# Mutating a nanobody against a DUF1653 protein

The target was the DUF1653 domain-containing protein from Marinibactrum halimedae.

Target sequence: MNTDSNNKTAFTKGGSHIRVRNTQHIVRNGQYRHFKGKDYLVLDLAKHSETDELMVVYRCLYGDYVLSVRPLSLFSETVEVNGEPVERFEFVKALSHEDVAELSSKFTHWSA

Starting nanobody, numbered sequentially along the chain: QVKLQESGGGLVQPGESLTLSCAVSVRLDDPYRMGWYRQAPGKQREMVASINYVGRALYLDSVKGRFTVSRDNTKNTVKLQMNSLKPEDTAIYYCNARRLEDGGETNYWGQGTQVTVSS

A model of the two together, with the target as the first chain:
């Protein structure tokens, strides 16, 4: 069930585009840098089936390349660093299909 | 190589408005964060406003509601609309272009333009 349909954001399923709720929460596939300096690969948006909250799905681009999620509102949050507002995650670049394929050999996967 | 050229500074009375403009030599839809910084005599340079490549703006708290940063990708310009100017807004205003890189970032700066709000 979609509880946030009042936004005019487009979603391109299966492609390199991620539907955004509004201009303040624009998130697309690609490499992002957290304000503490680590990089992440954003793969998709997912809906939390119990809360209807949108979740950003991403891989750490360090360590074990772990797959994780974070609520869209927190992913897109502004934080203050030394008195200056900055994005919690800032877009670095889009990654090509080939770039993602090369990285995928390094991914660790959860198993049940 | 990124080149930035500011214009629009000047002397104004309190409560008046100014528009600063920055001509930019790179495409604005590249992942540059464009920004306006200011430095008053005897103070550290501080961020005033910034706008990312998709149009999300961030503002210093003391200018929120008075200043608006915008960009025109067609004209390759970034503007700062400054309304309700106060004497404490007096400073040299600098245009900045910042791009994140693997392992770091690159910053480019303009020469600055003086804004003076008379007391």
């Amino acid at each position: 069930m979609n509880t946030d349909s009042n936004n005019k954001t487009a979603f391109t399923k299966g492609g390199s585009h991620i539907r955004v709720r509004n201009t303040q929460h624009i998130v697309r596939n690609g490499q992002y840098r957290h304000f503490k300096g680590k990089d992440y690969l954003v793969l998709d948006l997912a809906k939390h089936s119990e809360t209807d909250e949108l979740m950003v799905v991403y891989r750490c681009l360090y360590g074990d390349y772990v797959l994780s999620v974070r609520p869209l509102s927190l992913f897109s949050e502004t934080v203050e660093v030394n008195g200056e507002p900055v994005e919690r995650f800032e877009f670095v670049k889009a990654l090509s299909h080939e770039d993602v394929a090369e990285l995928s050999s390094k991914f660790t996967h959860w198993s049940a | 190589q990124v080149k930035l050229q500011e214009s629009g500074g000047g002397l104004v009375q309190p409560g008046e408005s100014l528009t600063l403009s920055c001509a930019v030599s790179v495409r604005l839809d590249d992942p540059y964060r464009m920004g306006w910084y200011r430095q008053a005599p005897g103070k550290q340079r501080e961020m005033v406003a910034s706008i990312n490549y998709v149009g999300r703006a961030l503002y210093l708290d003391s200018v929120k509601g008075r200043f608006t940063v915008s960009r025109d990708n067609t004209k390759n310009t970034v503007k700062l609309q400054m309304n309700s100017l106060k004497p404490e807004d007096t400073a040299i205003y600098y245009c900045n272009a910042r791009r994140l890189e693997d392992g770091g970032e690159t910053n480019y700066w303009g020469q600055g333009t003086q804004v003076t709000v008379s007391s």

All structures and effects on binding described here were predicted by computation, and none was measured.

## 1. P31F and L100G

The nanobody mutant combining P31F in CDR1 with L100G in CDR3 was predicted to bind more weakly than the starting design, which remained the incumbent. P31 had rested against target F91, whereas phenylalanine found no stable partner. Glycine exchanged leucine's packing on target E90 and V92 for a backbone hydrogen bond to V92. Binder Y32 gained packing, but binder R98 lost its salt bridge to target E90, among other losses. Neither mutation could be blamed individually.

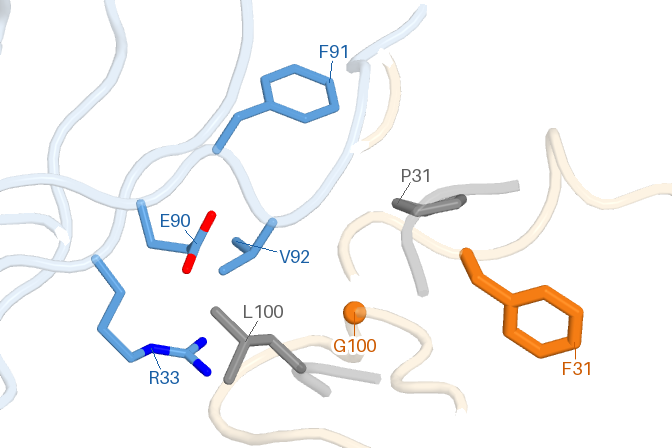
P31F and L100G, with old side chains in gray, new ones in orange, and target R33, E90, F91 and V92 in blue. Each close-up shows one of several predicted models, with close polar atoms joined by dashes; the text goes by what most predictions agree on, which may be fewer bonds.

## 2. Y53L

Y53L, in CDR2, was predicted to impair binding. Tyrosine had lain against target R28 and F91, while leucine only grazed R28. The smaller side chain apparently gave up the ring's contacts and offered nothing in exchange.

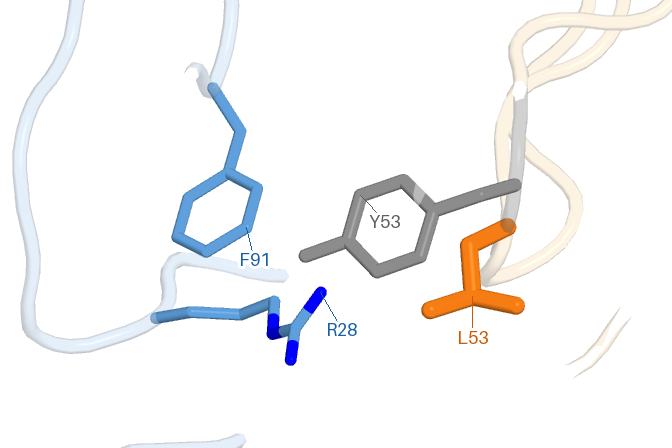
Y53L with target R28 and F91.

## 3. L58I

With L58I, also in CDR2, computed binding went down. Isoleucine kept leucine's packing against target T78, P85 and V86 and added E87. The contacts therefore did not explain the decline, though branching nearer the backbone may have fitted less well.

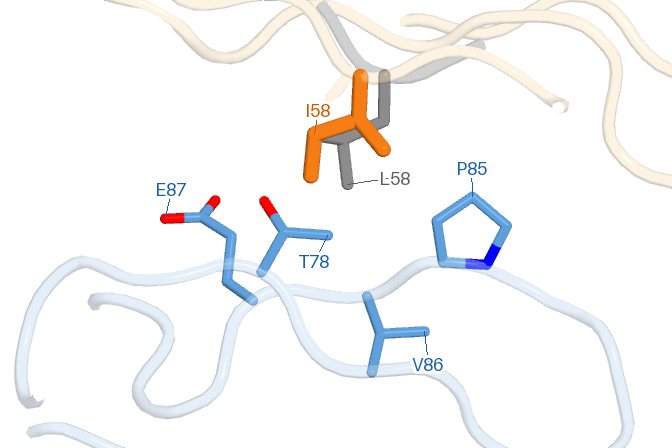
L58I with target T78, P85, V86 and E87.

## 4. L58M

The L58M mutant was predicted to bind more weakly than the incumbent. Methionine reached the same target residues as isoleucine, and binder R56 lost its hydrogen bond to target T78. Together, these mutants suggested that shape mattered here as well as hydrophobicity.

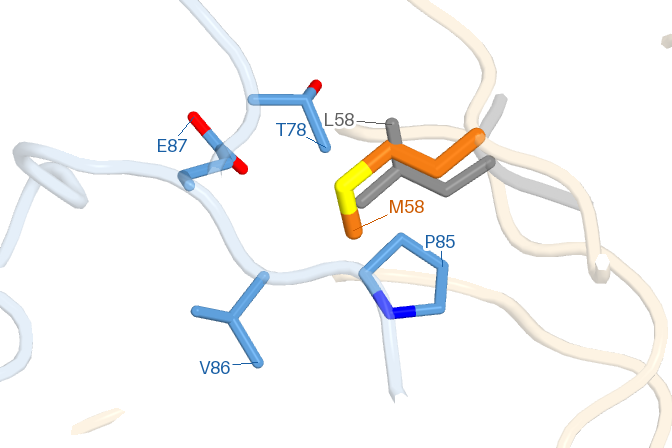
L58M with target T78, P85, V86 and E87.

## 5. R98S

R98S, in CDR3, sent computed binding sharply down. Arginine had formed a salt bridge with target E90, which short, neutral serine could not reproduce. The mutant could not be placed reliably on the target, suggesting that this charge pair was an anchor.

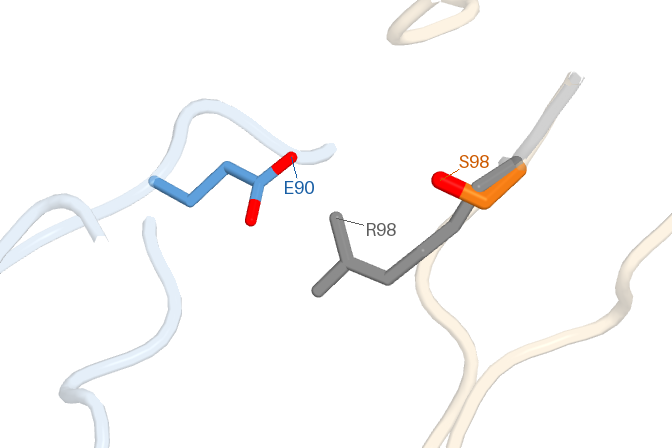
R98S laid onto the incumbent's pose, with target E90.

## 6. E105R

The CDR3 charge reversal E105R was predicted to impair binding. Neither side chain made lasting contact with the target, yet binder P31, R33 and L100 lost their packing on target F91, E87 and V92, respectively. The effect was probably indirect, perhaps through loop shape.

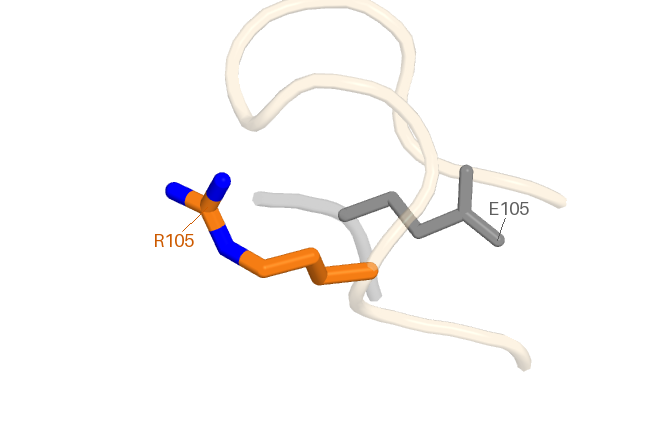
E105R, with the old binder laid onto the new pose and no target residue near enough to draw.

## 7. R33Y and L58F

Pairing R33Y in CDR1 with L58F was predicted to weaken binding greatly, and left the binding mode uncertain. Binder R33 had formed salt bridges with target E87 and E90, and L58 had fitted against target T78, P85 and V86. Lost charge, added bulk or both could have been responsible.

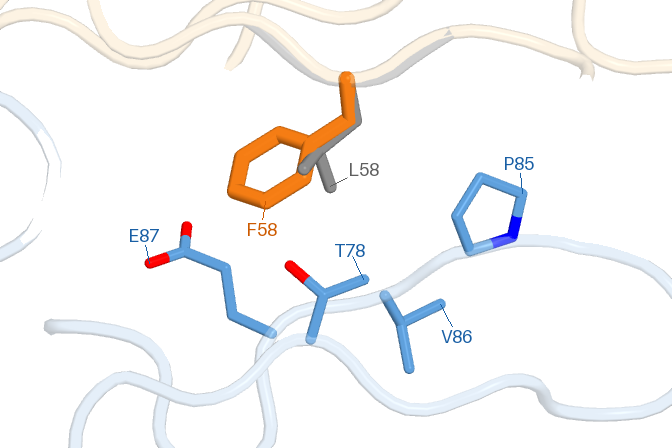
L58F laid onto the incumbent's pose, with target T78, P85, V86 and E87.

## 8. L100E

Computed binding fell steeply with L100E, and no dependable complex emerged. Leucine had packed against target E90 and V92. Glutamate would have brought a negative charge beside an acid and a nonpolar side chain, probably a poor match for both.

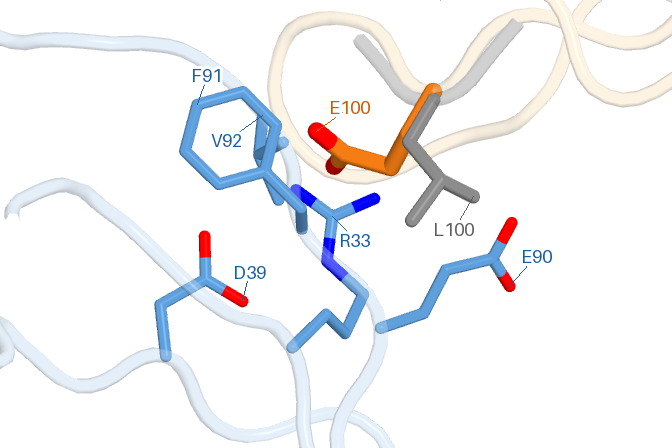
L100E laid onto the incumbent's pose, with target R33, D39, E90, F91 and V92.

## 9. L100F

The L100F mutant was predicted to bind far more weakly, with no well-defined position on the target. Phenylalanine preserved hydrophobicity, but its rigid ring may have been too large for leucine's place against target E90 and V92.

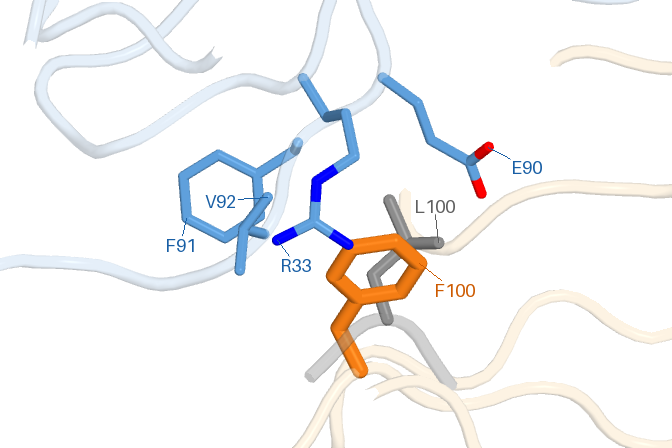
L100F laid onto the incumbent's pose, with target R33, D39-adjacent E90, F91 and V92.

## 10. L100M

L100M was predicted to impair binding severely, again without a reliable pose. Methionine is nonpolar and close to leucine in size, so charge and bulk could not explain every result here. Leucine's branched shape seemed to matter against target E90 and V92.

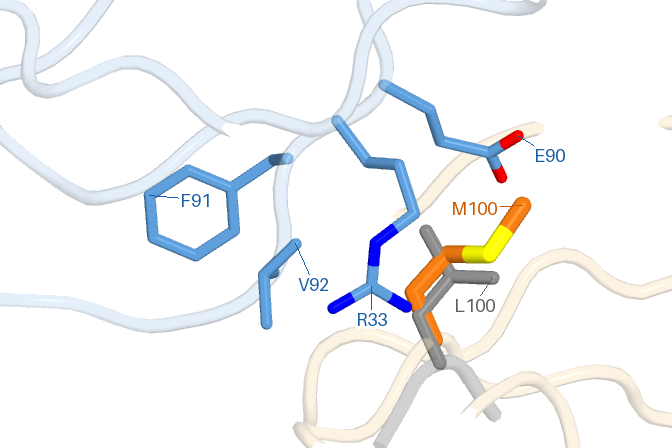
L100M with target R33, E90, F91 and V92.

## 11. Y53W

Y53W lowered computed binding. Tryptophan still lay against target R28 but lost tyrosine's contact with F91. Like leucine, it apparently gave up an interaction without supplying a new one.

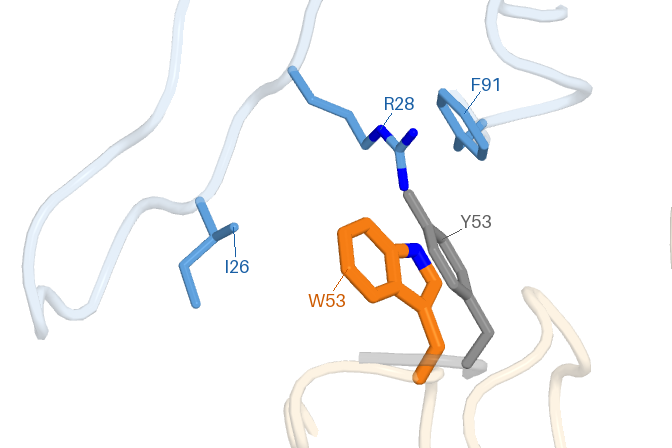
Y53W with target I26, R28 and F91.

## 12. Y53F and L100Y

A mutant carrying Y53F and L100Y was predicted to bind much more weakly, and its placement was unresolved. Y53F removed the hydroxyl from the ring beside target R28 and F91, while L100Y put a ring beside target E90 and V92. The result for L100F made L100Y the likelier cause, but neither mutation was tested alone.

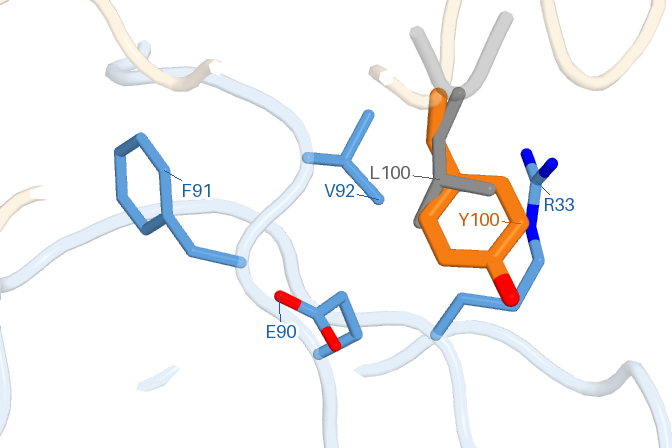
L100Y with target R33, E90, F91 and V92.

## 13. G104Q

With G104Q in CDR3, computed binding dropped sharply and no convincing pose remained. The glycine backbone had hydrogen-bonded to target R33. A side chain may have crowded this close approach or prevented a conformation easily reached only by glycine.

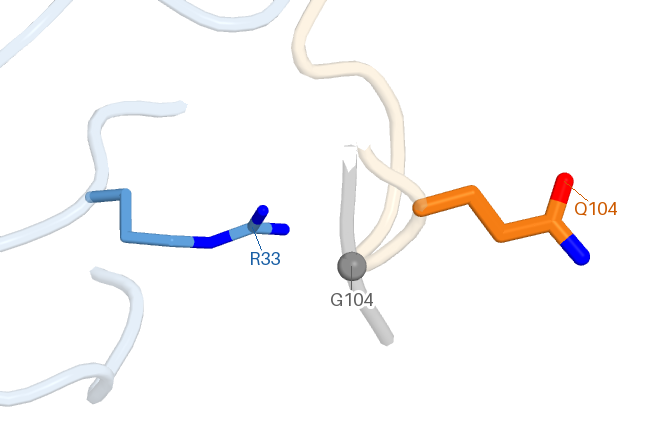
G104Q laid onto the incumbent's pose, with target R33.

## 14. D30G and E101I

D30G in CDR1 and E101I in CDR3 were together predicted to improve binding, and this mutant became the incumbent. Position 30 had no persistent target contact before or after, and isoleucine kept glutamate's backbone hydrogen bond to target R33. Binder R99 gained a hydrogen bond to the backbone of target V92, and L100 gained packing on target R33. Removing two negative charges near an acid-rich surface may have helped, as may altered loop shapes, but the mutations' shares were unknown.

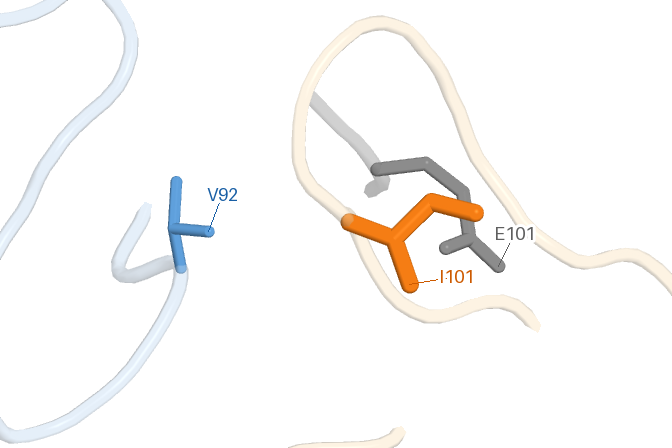
E101I with target V92.

## 15. Y53D

Adding Y53D was predicted to tighten binding further, and it was carried forward into the new incumbent. Aspartate replaced tyrosine's packing on target R28 and F91 with a salt bridge to R28. Binder R56 and L58 gained packing on target E87, while binder R33 lost it. The hydrogen bonds from binder N52 to target E87 and from binder R99 to target V92 also disappeared. Leucine and tryptophan had likewise surrendered F91, but only aspartate offered a charge pair, which plausibly outweighed the losses.

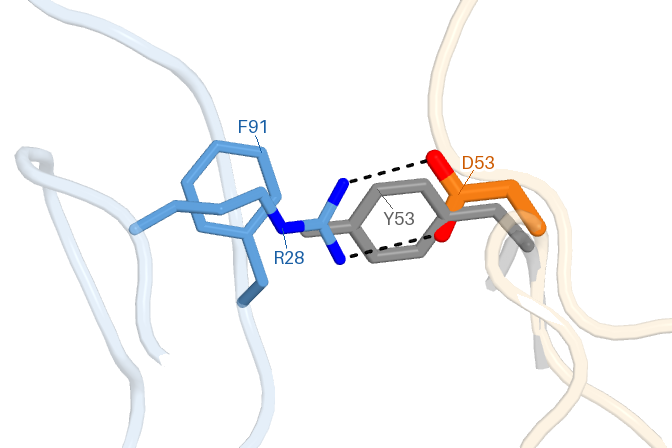
Y53D with target R28 and F91.

## 16. D53N and G104F

Computed binding went far down when D53N was combined with G104F, leaving no trustworthy pose. Asparagine removed the charge that paired with target R28, and phenylalanine added bulk where the backbone met target R33. Since G104Q alone had been so damaging, the decline could not be assigned to the lost salt bridge.

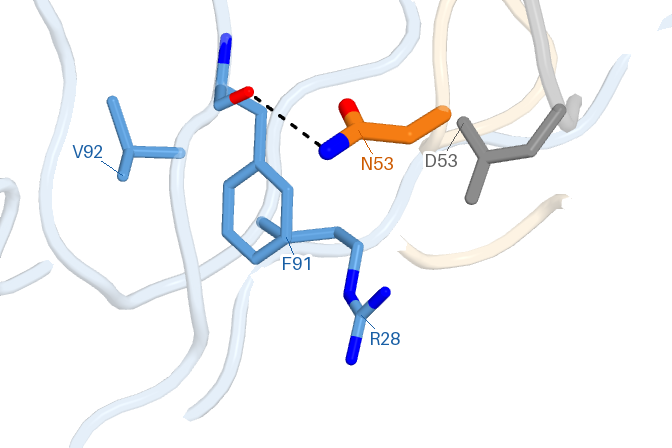
D53N with target R28, F91 and V92.

## 17. L58P

L58P was predicted to impair binding greatly, and the mutant's position on the target became uncertain. Leucine had packed against target T78, P85, V86 and E87. Proline, being shorter and lacking a backbone NH, may have both lost that packing and distorted the nanobody's strand.

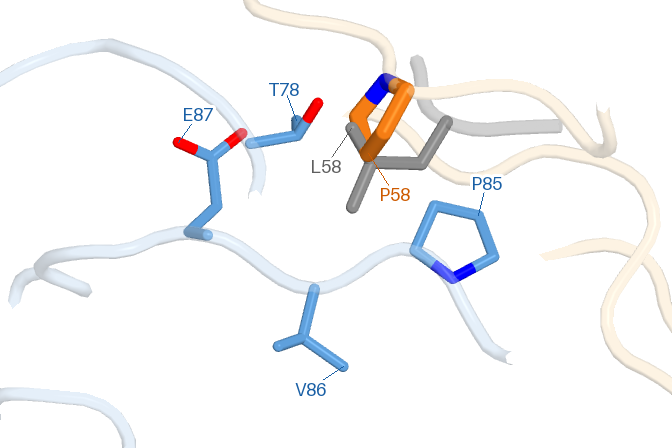
L58P with target T78, P85, V86 and E87.

## 18. R33K

Binder R33K left computed binding essentially unchanged, so the incumbent kept its arginine. Lysine retained the salt bridge to target E90 but not the one to E87, and binder L58 also lost contact with E87. A positive charge reaching E90 appeared sufficient here.

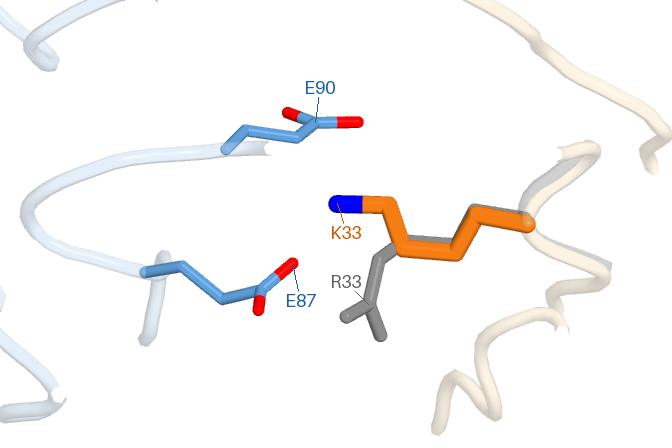
Binder R33K with target E87 and E90.

## 19. G103D and G104P

The CDR3 mutant with G103D and G104P was predicted to bind far more weakly and could not be positioned with confidence. G103 had only brushed target R33, while G104 had bonded to it through the backbone. Replacing both glycines probably restricted the loop, although their separate effects were unresolved.

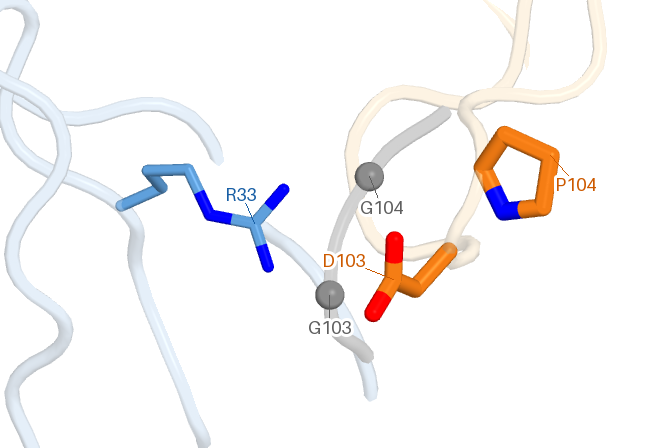
G103D and G104P laid onto the incumbent's pose, with target R33.

## The final design

The best design carried D30G, Y53D and E101I. It was predicted to bind far more tightly than the starting nanobody, with moderate confidence in the modelled interface.

Final sequence: QVKLQESGGGLVQPGESLTLSCAVSVRLDGPYRMGWYRQAPGKQREMVASINDVGRALYLDSVKGRFTVSRDNTKNTVKLQMNSLKPEDTAIYYCNARRLIDGGETNYWGQGTQVTVSS

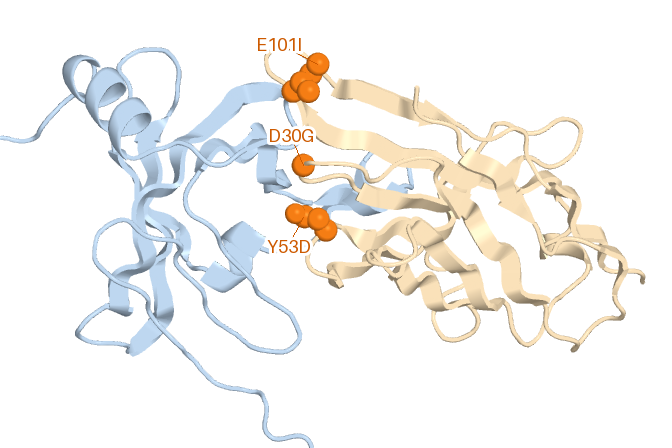
The final complex, with the target in pale blue, the binder in pale orange and side chains that differ from the start as orange spheres.

## What the target wants from a binder

The predictions favored complementary charges. Target E90 was met by binder R98 and by arginine or lysine at position 33, and target R28 by aspartate at position 53. Binder R56 paired with target E87 and D102 with target K93, although neither position was varied.

The nonpolar sites appeared to demand particular shapes. Leucine was preferred at binder position 58, against target T78, P85, V86 and E87, and at position 100, against target R33, E90 and V92. In CDR3, the backbones of residues 101 and 104 bonded to target R33, and glycine was favored at 104. G30 and I101 were supported only as a pair.

The predictions argued against removing the charge of binder R98, giving position 104 a side chain, placing arginine at 105, or replacing either leucine, even with a similar residue. Extra contacts alone did not ensure tighter computed binding.